Student: The target is a thioredoxin-like fold domain-containing protein from Candidatus Saccharibacteria.

Target sequence: MRAVVIYKERSDHAREVDDYMRDYTRQTGKRLEVIDPDSRDGADFCRVYDVVEYPTILALSDDGQVLKQWRGRPLPVIGQVGYYG

Starting nanobody: QLQLVESGGGLVQAGGSMRLSCAASGTISSFPVGWHRQAPGKQRELVARILGGTTKYDDSVKGRFTISRDNTKNTVYLQMNSLKVEDTAVYYCAALKLRFSSSGLSFNLYWGQGTQVTVSS

Folding the sequences together gives this model.
Amino acid sequence: MRAVVIYKERSDHAREVDDYMRDYTRQTGKRLEVIDPDSRDGADFCRVYDVVEYPTILALSDDGQVLKQWRGRPLPVIGQVGYYG
Amino acid sequence: QLQLVESGGGLVQAGGSMRLSCAASGTISSFPVGWHRQAPGKQRELVARILGGTTKYDDSVKGRFTISRDNTKNTVYLQMNSLKVEDTAVYYCAALKLRFSSSGLSFNLYWGQGTQVTVSS
């Protein structure tokens, strides 16, 4: 299982997500993986996974199945995401 | 290495039906699989995708196209009904595979070579 965050680095939500990711690593020892929805590959990911709101956090299986999704704000409690990895 | 092979394309009259198949060289039951199309002079667009038990369609094909999967055959289908001239395109299947490495998350779309669908009026 892995957790990923999809957000735009040049946006009004970027600072909040950056702070969240630092706190996530501090509290869990794990790193949230980042997908840039404005990149070519990130845009393809978002179309396939139907990510239309930012920020979004996905918990994914090793095979890429969506186990849990948190759309938009507020960002979820870190422990909820940390359960998935 | 996952390989995808599309088949079932060809010439069909408007209003007709056609089924495309995407056969995989390995297990794709858990991977997101999509059908994309590219008309001459247009950008490639996602038409339909299947992810686990859920499906999603582009608005231009809703109610006319159906994506399905047969996991016993490692095959994904696109049933196309009520075909229109504007559906003319090369159709590609693609599977999305996540890779987690020491440098972080990456992912790739594995593409077939495509199958031509031509809808004549």

None of these binders has been made or assayed, so structures and outcomes alike are predictions.

What does the swap F31Y do in the binder's CDR1?

Tutor: Predicted affinity stays about level, so the starting design remains the parent sequence, the best so far. F31 only grazes target D63 and Q65, and Y31 holds no lasting contact, so the added hydroxyl appears to find no partner. Binder L98 also loses its packing against target G64.

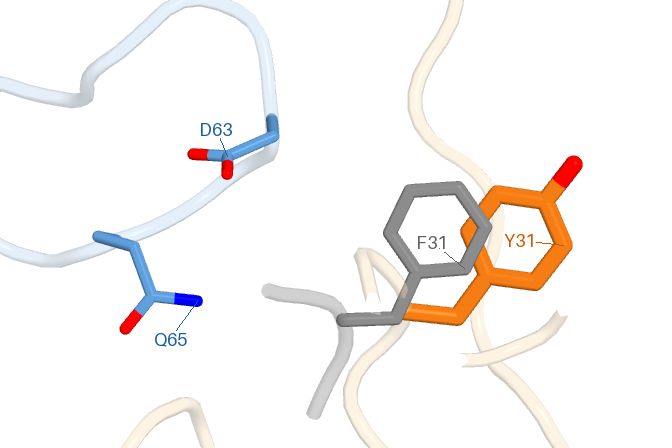
F31Y near target D63 and Q65, with the old side chain gray, the new one orange and target residues blue. In every panel, a dashed line is a polar contact in that particular model; the discussion ignores those that don't recur across predictions.

Student: What about L105F and L109F together in CDR3?

Tutor: That is a large predicted gain, and this mutant becomes the parent sequence. Like the leucine, F105 lies against target strand residues V4, E33 and I35, though the backbone hydrogen bond to E33 goes. L109 meets only D44 on a target helix, whereas F109 also reaches F45 and V48. Binder G52 loses its backbone hydrogen bond to target Q65. The larger rings plausibly cover more nonpolar surface, but neither swap can take the credit alone.

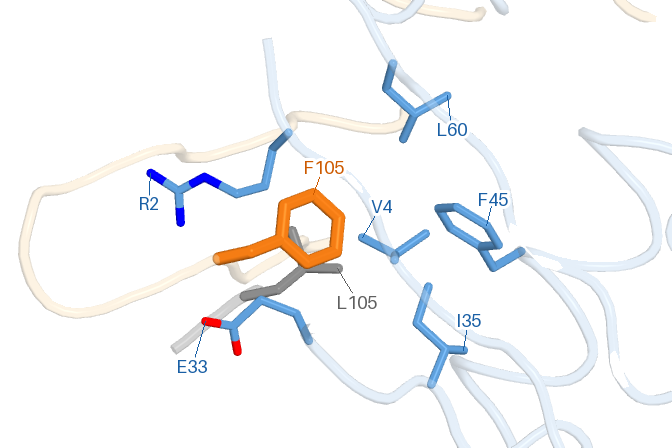
L105F among target V4, E33, I35, F45 and L60.

Student: And F105I on that new parent sequence?

Tutor: Predicted affinity falls sharply. Isoleucine keeps target E33 and I35 but misses V4, and the return of the bond from binder G52 to target Q65 does not compensate. Being hydrophobic seems insufficient here, and a shorter, beta-branched side chain may fit the strands poorly.

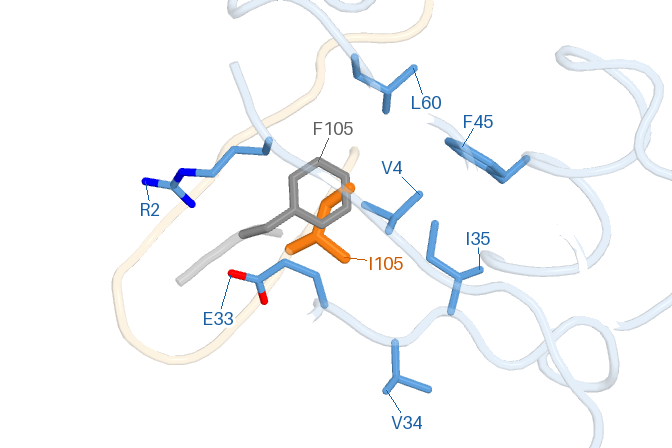
F105I beside target V4, E33, V34 and I35.

Student: Suppose F105I comes with F109L?

Tutor: This mutant scores far below the parent sequence. I105 now touches target V4 and E33 but not I35, while L109 keeps only target D44, giving up F45 and V48. Binder L96 picks up target V48, but the salt bridge from binder framework residue R44 to target D44 disappears. Since F105I is already costly alone, the share due to F109L is unclear.

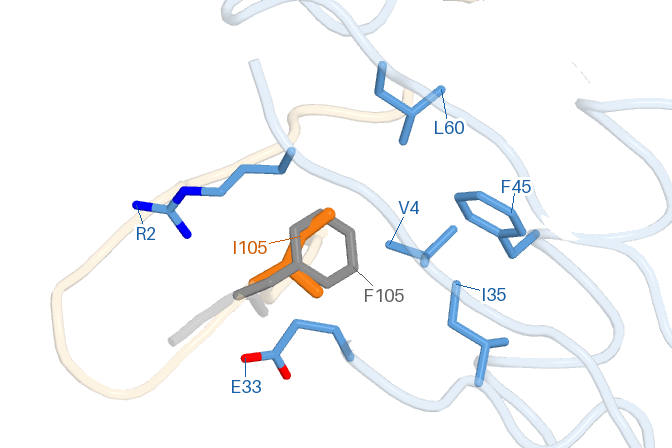
F105I with target V4, E33, I35 and F45.

Student: How does L98W in CDR3 fare?

Tutor: It is expected to reduce affinity. L98 merely brushes target F45, Y49, L60 and G64, whereas tryptophan presses against Y49, D63 and G64. Those fuller contacts do not explain the loss, though the bulky ring may be awkward to accommodate beside that target loop.

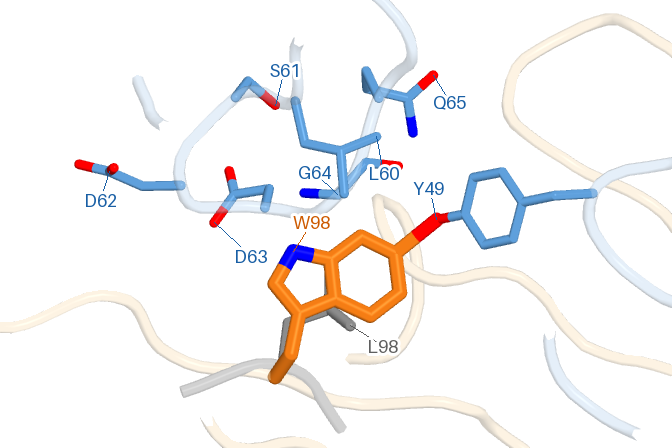
L98W near target Y49 and residues L60 to Q65.

Student: What happens with L51T in CDR2 plus F105H?

Tutor: The modelled interface deteriorates. T51 trades the leucine's contact with target Y49 for G64 and Q65, including a backbone hydrogen bond to Q65. The more polar H105 has no stable hold on the target. Binder S30 also leaves target D63, and binder S101 loses its backbone hydrogen bond to target R2. Lost nonpolar packing at either swapped position could contribute.

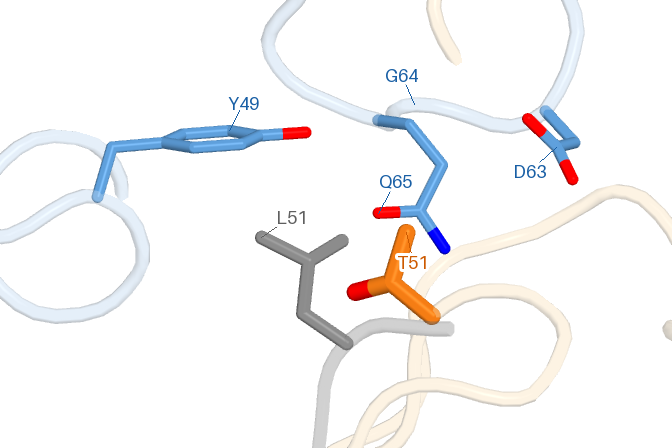
L51T beside target Y49, D63, G64 and Q65.

Student: And a charged residue, with F105R?

Tutor: It scores about even with the parent sequence, which is kept. R105 gives up the ring's contacts with target V4, E33 and I35 and settles on nothing else. Around target R2, binder L98 packing and an R99 backbone hydrogen bond replace the contacts from binder F100 and S101. Binder G52 also regains target Q65. This rearrangement may offset the missing ring, so an aromatic residue is not strictly required at 105.

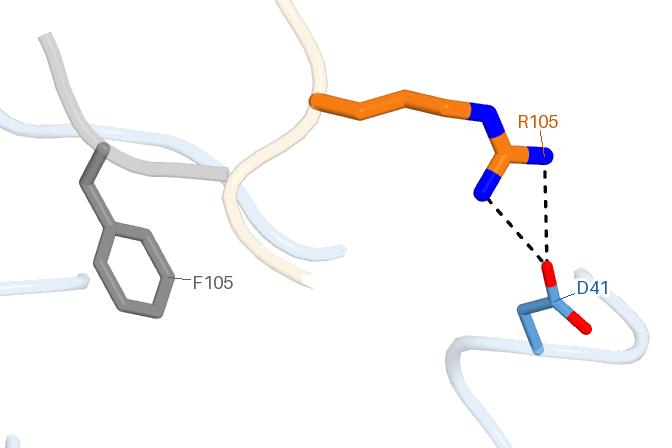
F105R with target D41, the old binder overlaid on the new pose.

Student: What does L98Y do together with F105I?

Tutor: The pair brings a large predicted loss. In the parent sequence, L98 lightly touches the target and F105 rests on its strands, but the mutant cannot be placed reliably, so there are no new contacts to compare. F105I could account for the loss, leaving the tyrosine's effect unknown.

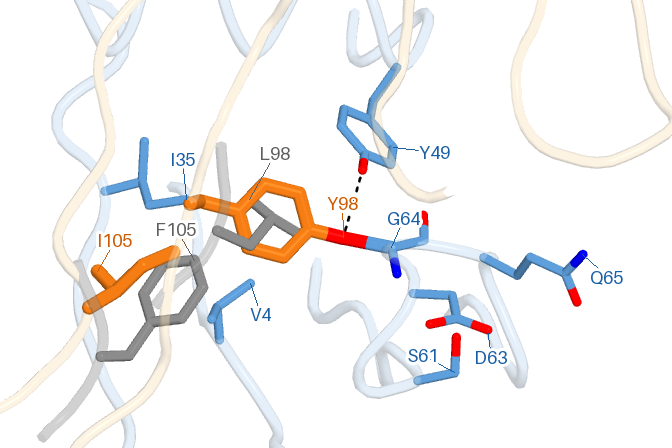
L98Y and F105I with target V4, I35, Y49 and G64.

Student: How about G104W in CDR3?

Tutor: Predicted affinity hardly moves. The glycine's backbone hydrogen bond to target R2 gives way to glancing tryptophan contacts with R2 and E33, while binder F105 gains packing against R2. There seems to be room for bulk but little reward, and the swap is not kept.

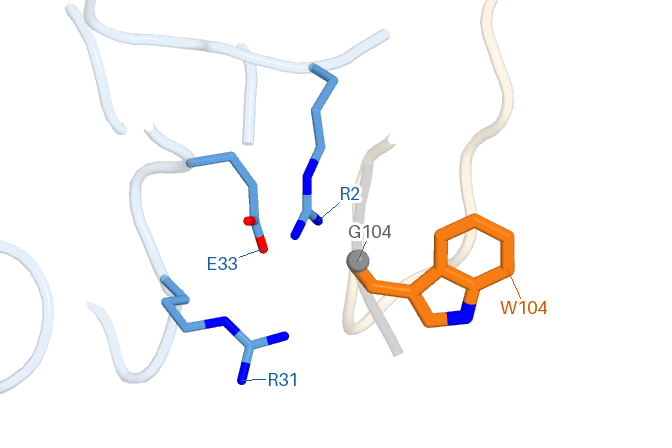
G104W near target R2, R31 and E33.

Student: What if F105L is paired with F109R?

Tutor: The modelled interface deteriorates badly. L105 touches target I35 and restores the backbone hydrogen bond to E33, but loses the packing against V4 and E33. R109 forms a salt bridge with target D44 and abandons F45 and V48. Meanwhile binder R44 loses its own bridge to D44, so one charge pair may simply replace another. Binder S101 loses its bond to target R2, and new contacts from binder L96 and L98 to target V48 and F45 do not rescue the mutant. The two swaps' effects cannot be separated.

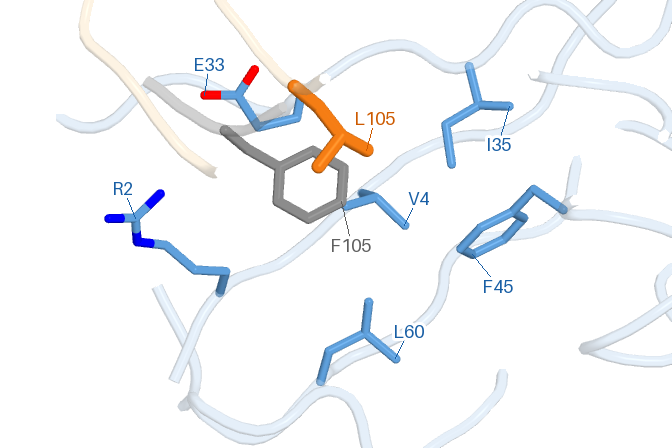
F105L among target R2, V4, E33 and I35.

Student: And S30D in CDR1 with F109Y?

Tutor: Predicted affinity falls steeply. In the parent sequence, S30 sits against target D63, and F109 against D44, F45 and V48. The mutant has no dependable bound arrangement, so contacts cannot give the cause. A negative charge beside D63 and a hydroxyl on a ring facing nonpolar residues are both candidates.

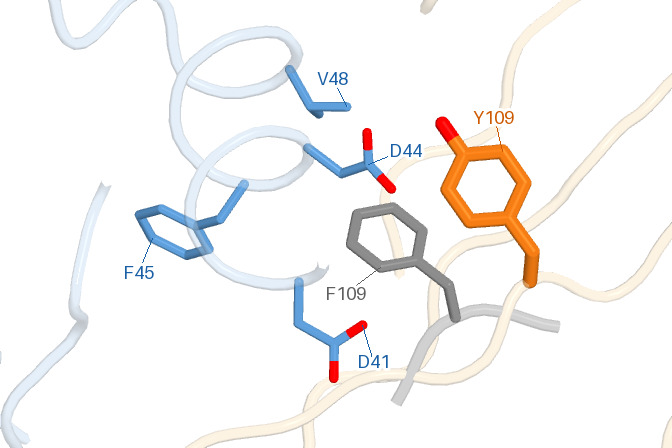
F109Y beside target D41, D44, F45 and V48.

Student: What does F31T do?

Tutor: There is no clear predicted change, and the parent sequence stays. The ring's faint contact with target D63 disappears, and threonine makes no persistent replacement. Binder G52 regains its bond to target Q65, while binder R44 loses its bridge to target D44. Position 31 appears to contribute little directly.

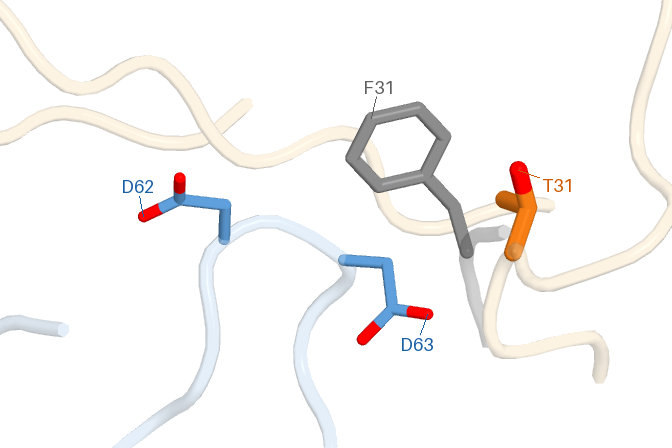
F31T near target D62 and D63.

Student: And F31K combined with L51Q?

Tutor: That mutant scores below the parent sequence. K31, like the phenylalanine, only skims target D63, forming no salt bridge despite its opposite charge. Q51 keeps target Y49 and adds a hydrogen bond to the backbone of G64. The bridge from binder R44 to target D44 goes, but F31T loses it without clear cost. Shielding a polar group from water might be the penalty, though the contacts do not single out either swap.

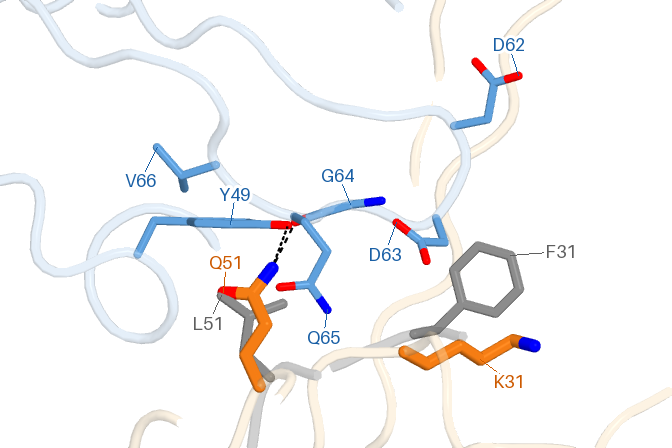
L51Q and F31K with target Y49, D63, G64 and Q65.

Student: What about S30T?

Tutor: The modelled interface is essentially unchanged, so serine stays. Both small hydroxyl side chains lie against target D63, and the extra methyl group seems to add nothing.

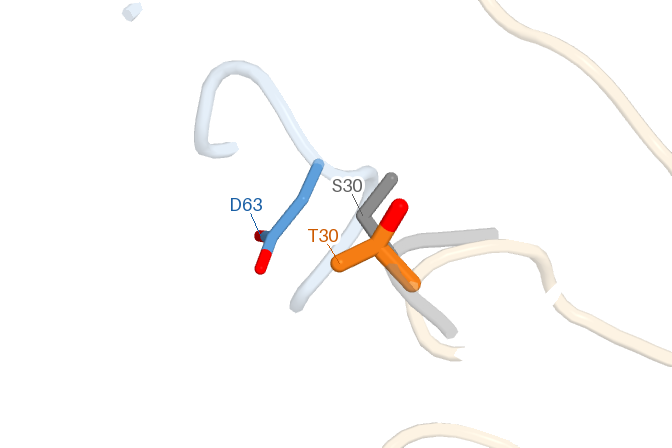
S30T beside target D63.

Student: How does L51I turn out?

Tutor: Predicted affinity rises, and this mutant becomes the parent sequence. Isoleucine keeps the leucine's contact with target Y49 and adds Q65, although binder L96 loses Y49. Branching nearer the backbone may let a nonpolar side chain span the target's helix and neighboring loop, whereas T51 and Q51 each lie against only one of Y49 and Q65.

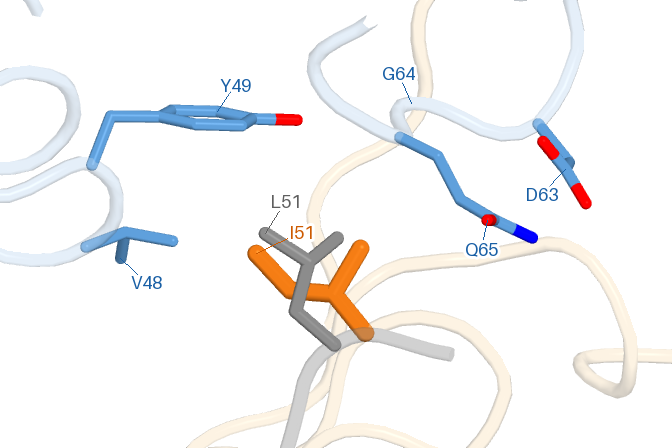
L51I among target V48, Y49, G64 and Q65.

Student: And S30D by itself?

Tutor: It scores about the same as the parent sequence and is not carried forward. Aspartate rests against target D63 as serine does, and the nearby like charges seem tolerated. This points toward F109Y as the trouble in the earlier pair, though that swap is never isolated and the parent sequence now differs.

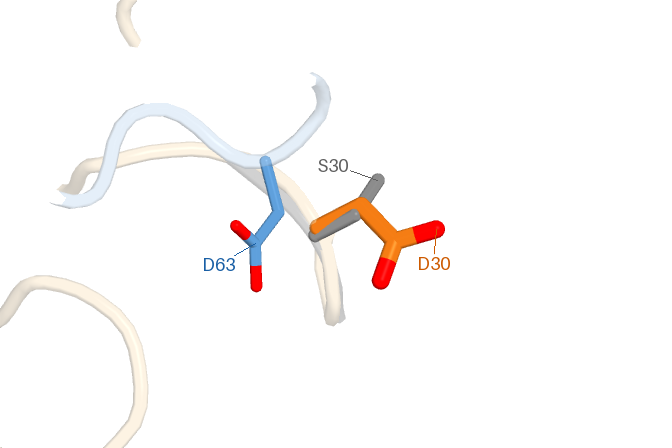
S30D next to target D63.

Student: Which design comes out best overall?

Tutor: The one carrying L51I, L105F and L109F, whose predicted affinity is far above that of the start and whose interface is modelled with confidence.

Final sequence: QLQLVESGGGLVQAGGSMRLSCAASGTISSFPVGWHRQAPGKQRELVARIIGGTTKYDDSVKGRFTISRDNTKNTVYLQMNSLKVEDTAVYYCAALKLRFSSSGFSFNFYWGQGTQVTVSS

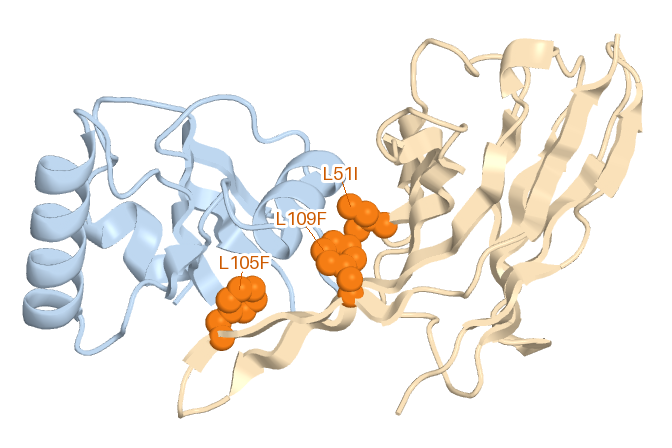
The final complex, with the target pale blue, the binder pale orange and the side chains from L51I, L105F and L109F as orange spheres.

Student: So what does this target want from a binder?

Tutor: The predictions favor phenylalanines along CDR3: F105 on target V4, E33 and I35, and F109 on target D41, D44, F45 and V48. In CDR2, they favor nonpolar I51 against target Y49 and Q65.

Several unvaried binder residues also carry the modelled interface. F107 lies against target I35, D41 and F45, and F100 against target R2, S61 and D62. Binder R44 and K56 supply positive charges for target D44 and D50, while binder R49 hydrogen-bonds to the backbone of target V48.

The single swaps at binder positions 30, 31 and 104 make little predicted difference, and arginine at 105 is tolerated with rearranged contacts. The predictions argue against isoleucine at 105 and tryptophan at 98. Less certainly, because the evidence comes from paired swaps, they also discourage polar residues at 51 and replacing the phenylalanine at 109.